The target is caspase recruitment domain-containing protein 19.

Target sequence: MTDLDDYHEQLQKDAHFLCSDQRMDTELVDRLVLQLNRIYPQILSDKEAHRFRNQSVPTKVRLAELLKHLNEKGEESCHEFYRGLHIHAEDIYYSLPSRVRQRGENT

Starting nanobody, numbered sequentially along the chain: DVQLVESGGGLVQPGGSLRLSCAASESISSVLFLAWYRQGPGEQRELVAVIFKNGDKFYADSVKGRFTISRDNAKNMVYLLMSNLRPEDTAVYYCNRFSPNPWGQGTQVTVSS

All structures and binding effects described here come from computed models of the complex, not from measurements.

The first step changes the nanobody by Phe52Leu/Phe98Tyr, and the result is a much poorer predicted binder. In the starting design, Phe52 of CDR2 rests on the target's Lys60, Val61 and Ala64, while Phe98 of CDR3 lies among the target's Gln12, Ala15, Leu67 and Lys68. Both rings meet small hydrophobic residues and the carbon stems of longer polar ones. Leucine offers less surface, and tyrosine brings a hydroxyl that needs room and a partner. The variant cannot be placed reliably on the target, so these are only possible causes. The starting design remains the incumbent, the best so far and the basis for the next change.

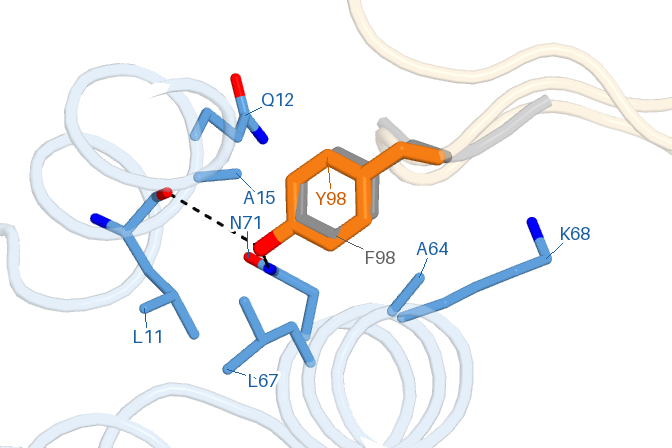
Phe98Tyr near the target's Gln12, Ala15, Leu67 and Lys68, with the old side chain in gray, the new one in orange and target residues in blue. Each close-up shows one of several predicted models, with close polar atoms joined by dashes; the discussion ignores those that don't recur across predictions.

Phe52Leu on its own is predicted to bind more weakly, again without a dependable binding geometry. Leucine is hydrophobic, but its branched end probably cannot cover the target's Lys60, Val61 and Ala64 as a flat ring does. The loss is smaller than that of the pair, which suggests that Phe98Tyr adds a cost of its own. The change is dropped.

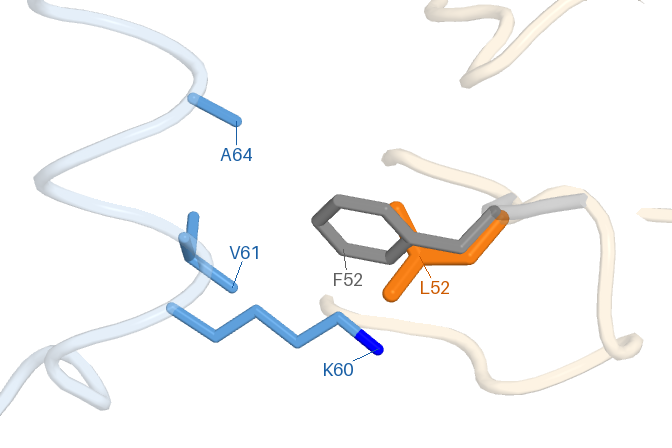
Phe52Leu laid onto the earlier design's pose, beside the target's Lys60, Val61 and Ala64.

Phe58Trp leaves predicted binding about where it was. The binder's Phe58, in CDR2, sits against the target's Pro58 and Val61, where a loop meets a helix. Tryptophan keeps those contacts and extends to the target's Val57. There is evidently room for a larger ring, but the wider contact brings no clear benefit, and the incumbent stands.

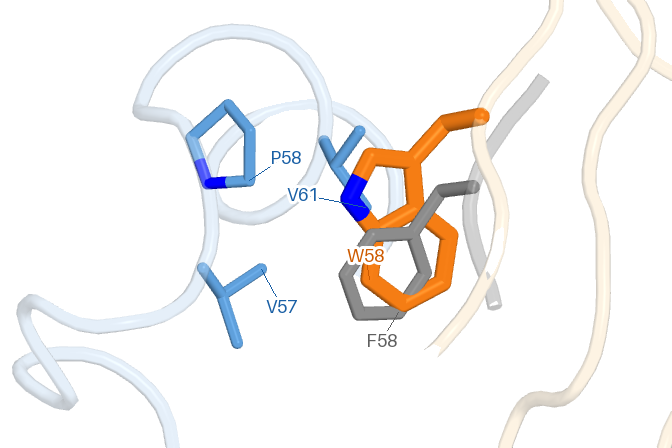
Phe58Trp with the target's Val57, Pro58 and Val61.

Phe33Gly/Asn96Leu is expected to hurt badly. Phe33 of CDR1 covers the target's Ala64 and Lys68, and Asn96 of CDR3 only grazes that same lysine. Glycine removes the ring altogether and makes the backbone more flexible, while leucine replaces a polar amide with hydrocarbon. Lost packing at position 33 is a plausible cause, but the changes come together and the model finds no convincing arrangement of the complex. Neither is kept.

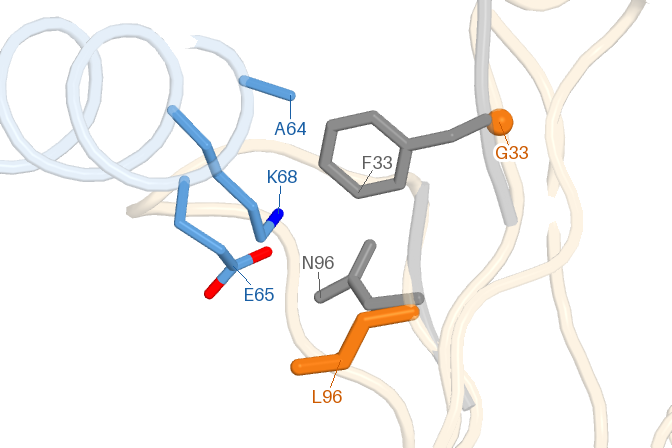
Phe33Gly/Asn96Leu laid onto the earlier design's pose, near the target's Ala64, Glu65 and Lys68.

With Leu32Lys/Asn54Asp, the nanobody is less likely to bind, by the model, and its placement becomes uncertain. Leu32 of CDR1 lies against the target's Ala15, His16 and Cys19, a largely nonpolar patch where a charged amine could be costly to bury. Asn54 of CDR2 is just within reach of the target's Lys60, whose charge an aspartate could in principle complement. This step cannot separate the two effects, and the pair is set aside.

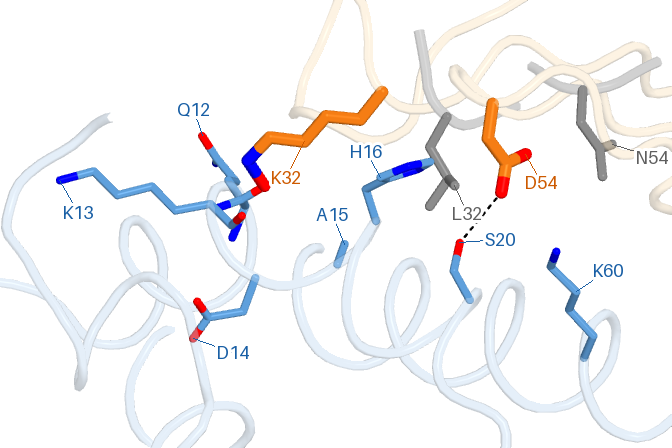
Leu32Lys/Asn54Asp, with target residues including Ala15, His16 and Lys60.

The single change Asn96Lys gives a far poorer predicted binder. The original asparagine makes only slight contact with the target's Lys68, and the replacement puts a longer, positively charged side chain next to it. Repulsion or crowding may be responsible, although no trustworthy model of the bound variant is available to show either. A residue that contributes little contact can still be restricted in what may replace it. Asn96 stays.

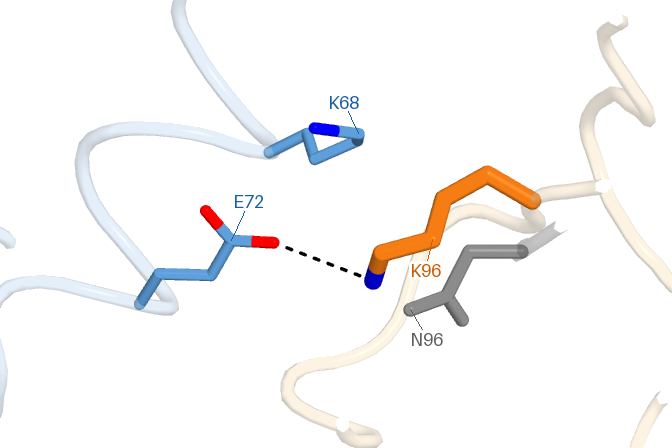
Asn96Lys near the target's Lys68 and Glu72.

Phe58Tyr/Phe98Lys is predicted to bind much more weakly. At binder position 58, the ring facing the target's Pro58 and Val61 is retained and gains a hydroxyl. At position 98, a flexible, charged chain replaces the ring that lies against the target's Ala15, Leu67 and Lys68. The second change is chemically the more drastic and the likelier culprit, but the complex is too uncertain to confirm this. The incumbent is unchanged.

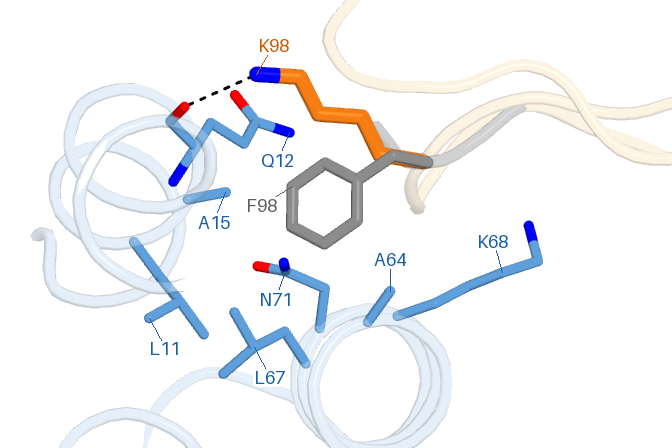
Phe98Lys among target residues including Gln12, Ala15, Leu67 and Lys68.

Ser30Gly makes no appreciable difference to predicted binding. Neither serine nor glycine at this CDR1 position keeps steady contact with the target. Elsewhere, the binder's Asn96 settles against the target's Lys68, while its Lys53 and Phe98 lose their packing on the target's His16 and Gln12, respectively. These shifts add up to no advantage, so serine is retained.

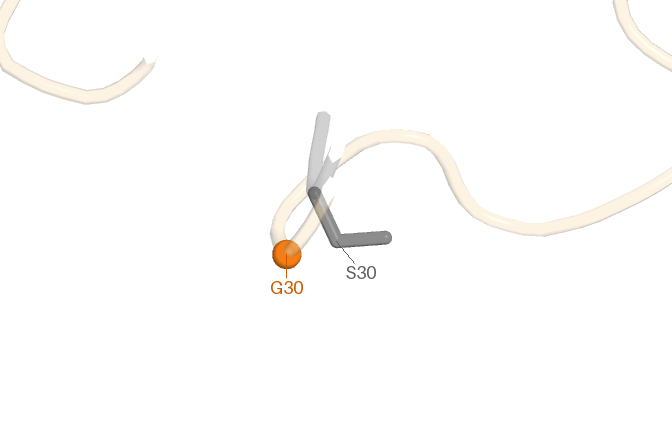
Ser30Gly, with no target residue close enough to be drawn.

Phe52Val is expected to hurt, and it leaves the nanobody without a well-defined position on the target. Valine is shorter than leucine and branches next to the backbone, so it is poorly shaped to span the target's Lys60, Val61 and Ala64. Taken together, the leucine and valine results suggest that this site asks for the reach and breadth of a ring as well as hydrophobicity. Phe52 stays.

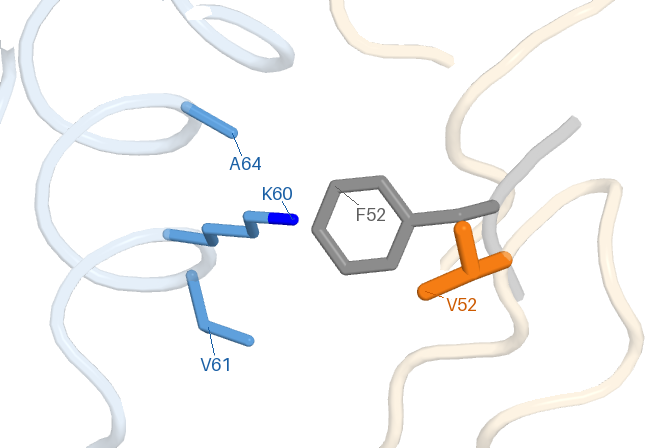
Phe52Val beside the target's Lys60, Val61 and Ala64.

Phe33Pro/Lys53Arg makes binding far less likely, by the model. Proline withdraws the aromatic surface from the target's Ala64 and Lys68 and constrains the CDR1 backbone. Arginine preserves the positive charge of Lys53, the CDR2 residue leaning on the target's His16, but has a bulkier tip. No reliable complex emerges and the pair is discarded. As with glycine, a large predicted loss accompanies removal of the ring at position 33, though again alongside another change.

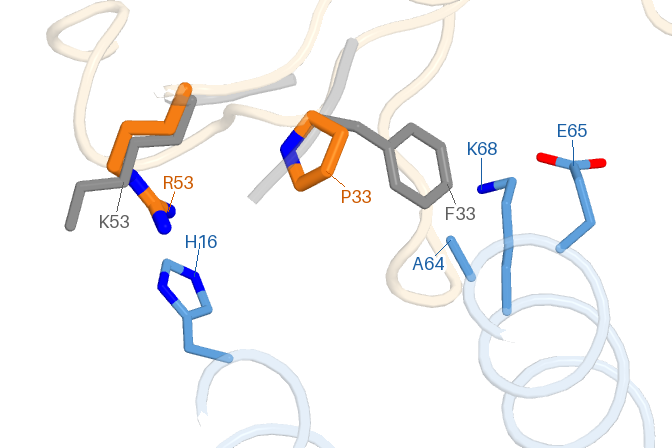
Phe33Pro/Lys53Arg laid onto the earlier design's pose, with the target's His16, Ala64, Glu65 and Lys68.

For Phe33Trp/Lys53Pro, predicted binding is essentially unchanged. Tryptophan covers the target's Ala64 and Lys68 as phenylalanine does, and proline only brushes the target's His16. The surrounding contacts rearrange: the binder's Phe52 leaves the target's Lys60, Val61 and Ala64 for Cys19, while the binder's Leu47 and Phe58 pick up the target's Val61 and Lys60, respectively. This is consistent with a need for an aromatic residue at position 33 and little need for lysine at 53. With no clear gain, the incumbent holds.

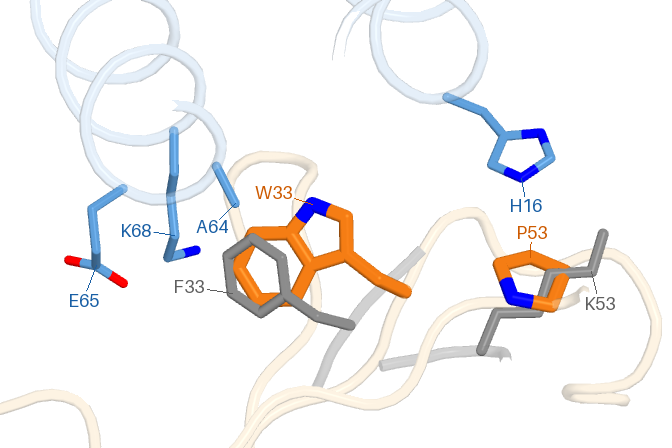
Phe33Trp/Lys53Pro with the target's His16, Ala64, Glu65 and Lys68.

Lys53Ile/Phe58Tyr is predicted to bind much more tightly and becomes the incumbent. Isoleucine makes only light contact with the target's His16, and tyrosine adds the target's Val57 to the existing packing on Pro58 and Val61. The binder's framework Tyr37, already hydrogen-bonded to the target's Glu65, now packs against it too. The binder's Asn96 closes on the target's Lys68, while a backbone hydrogen bond between the binder's Arg97 and that lysine disappears.

Removing a positive charge from a loop that faces the target's Lys60 may help, as may the fit of tyrosine. Yet Pro53 also removes that charge and Trp58 also reaches Val57, and neither of those variants gains. The contacts do not fully explain so large an effect, and the credit belongs to the pair.

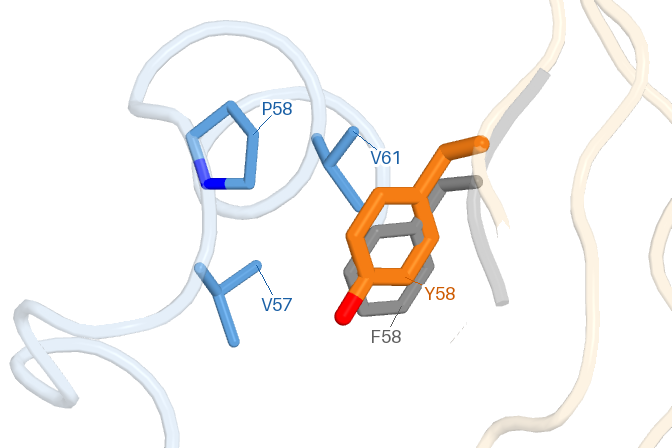
Phe58Tyr against the target's Val57, Pro58 and Val61.

Added to the new incumbent, Ser99Tyr yields a poorer predicted binder. The CDR3 serine skims the target's Gln12 and Asn71, whereas tyrosine packs against Gln12. The binder's Arg97 regains its backbone hydrogen bond to the target's Lys68, and its Pro100 meets the target's Glu72. The added contacts do not account for the loss; perhaps the bulky ring forces a less favorable arrangement of the loop. Serine is kept.

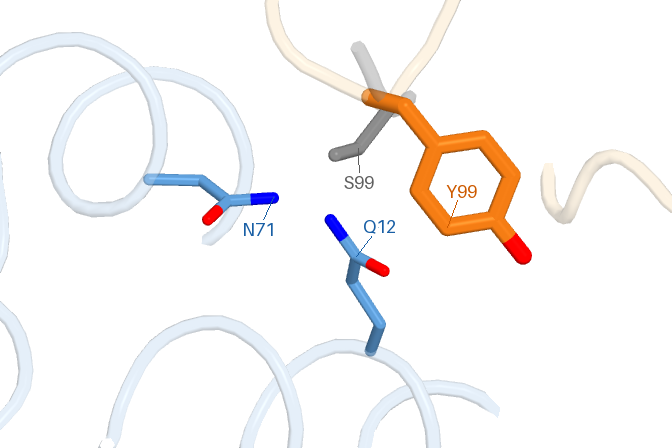
Ser99Tyr beside the target's Gln12 and Asn71.

Phe52Val, now tried alongside Ile53 and Tyr58, is expected to hurt severely. The incumbent's Phe52 still rests on the target's Lys60, Val61 and Ala64, and with valine the model again cannot settle on a bound geometry. The new residues nearby do not appear to compensate for the missing ring, and the change is rejected.

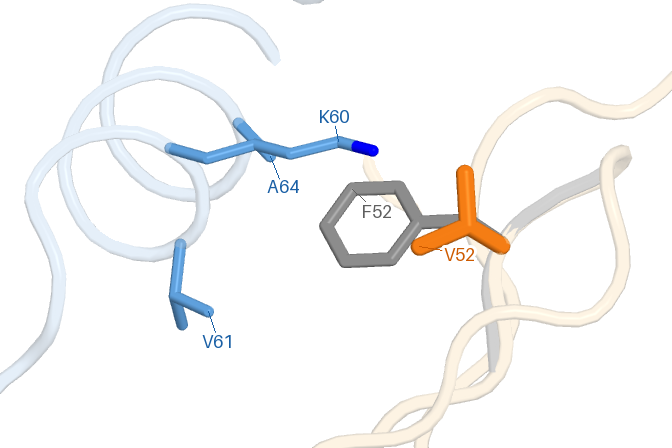
Phe52Val laid onto the earlier design's pose, next to the target's Lys60, Val61 and Ala64.

Asn54Asp, made alone on the incumbent, is expected to help and is carried forward. The asparagine's glancing contact with the target's Lys60 becomes a salt bridge, joining the one already made by the binder's Asp56. Aspartate is almost the same size as asparagine, so it can supply a complementary charge with little disturbance to packing. This points to Leu32Lys as the liability in the earlier Leu32Lys/Asn54Asp pair, although that step used a different background.

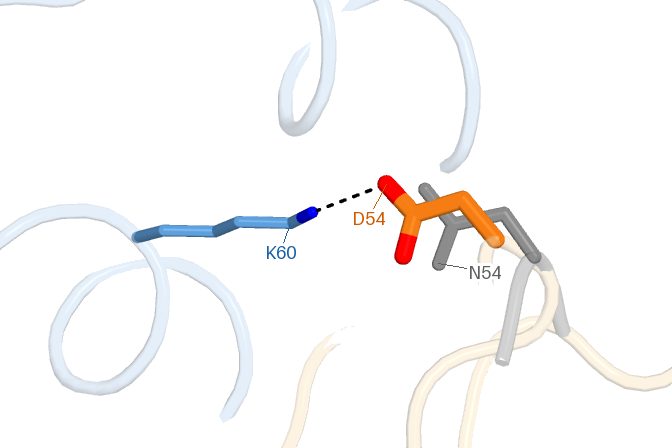
Asn54Asp next to the target's Lys60.

With Phe98Trp/Ser99Thr, the design is far less likely to bind, by the model. Tryptophan keeps the phenylalanine's contacts with the target's Gln12, Ala15, Leu67 and Lys68, reaches Leu11, and forms a hydrogen bond to the backbone of the target's Ala64. Threonine lightly touches the target's Lys68 in place of Gln12 and Asn71. The binder's Leu32 and Pro100 gain packing on the target's Cys19 and Gln12, respectively, and the backbone hydrogen bond from the binder's Arg97 returns. These gains leave the outcome unexplained. The larger ring or the branched threonine may strain CDR3, but neither is tested alone, and both are dropped.

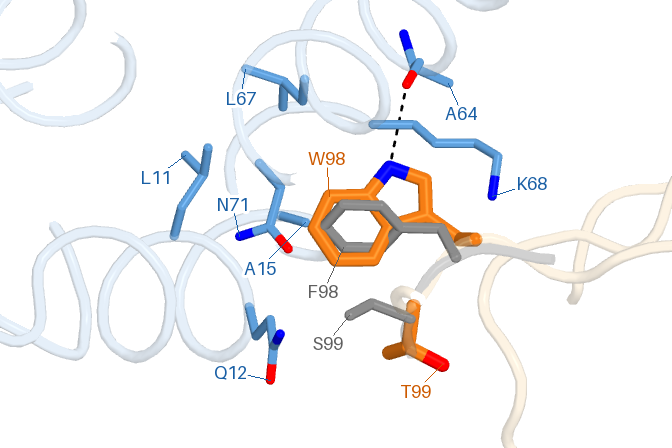
Phe98Trp/Ser99Thr among target residues including Leu11, Gln12, Ala64, Lys68 and Asn71.

The best design overall carries Lys53Ile/Asn54Asp/Phe58Tyr. It has a confidently modelled interface and is a far better predicted binder than the starting nanobody.

Final sequence: DVQLVESGGGLVQPGGSLRLSCAASESISSVLFLAWYRQGPGEQRELVAVIFIDGDKYYADSVKGRFTISRDNAKNMVYLLMSNLRPEDTAVYYCNRFSPNPWGQGTQVTVSS

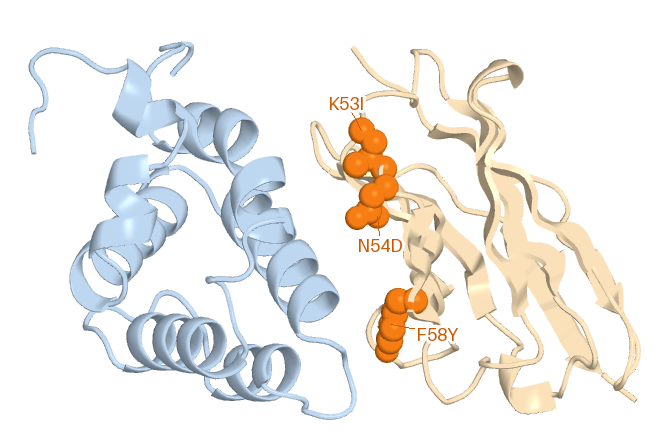
The whole final complex, with the target in pale blue, the binder in pale orange and the side chains that differ from the start as orange spheres.

Against this target, the predictions favor aromatic side chains laid along the helical surface from Lys60 to Lys68. The binder's Phe52 covers the target's Lys60, Val61 and Ala64, and its Phe98 bridges Gln12 and Ala15 to Leu67 and Lys68. Position 33 appears to need a ring over the target's Ala64 and Lys68, with tryptophan tolerated in one pairing. At the flanks, the models favor keeping hydrophobic Leu32 against the target's Ala15 and His16, and Tyr58, together with Ile53, in CDR2, where the tyrosine covers the target's Val57, Pro58 and Val61. Polar recognition comes from the binder's Asp54 and Asp56 pairing with the target's Lys60, and from its Tyr37 bonding to the target's Glu65, with Leu47 packed alongside.

The predictions argue against smaller aliphatic residues at binder position 52, lysine at 96 and tyrosine at 99. On the weaker evidence of paired changes, they also disfavor lysine at 32, glycine or proline at 33, and tyrosine, lysine or tryptophan at 98. Extra contacts alone are a poor guide: the models prefer keeping the central rings and placing negative charge within reach of the target's Lys60.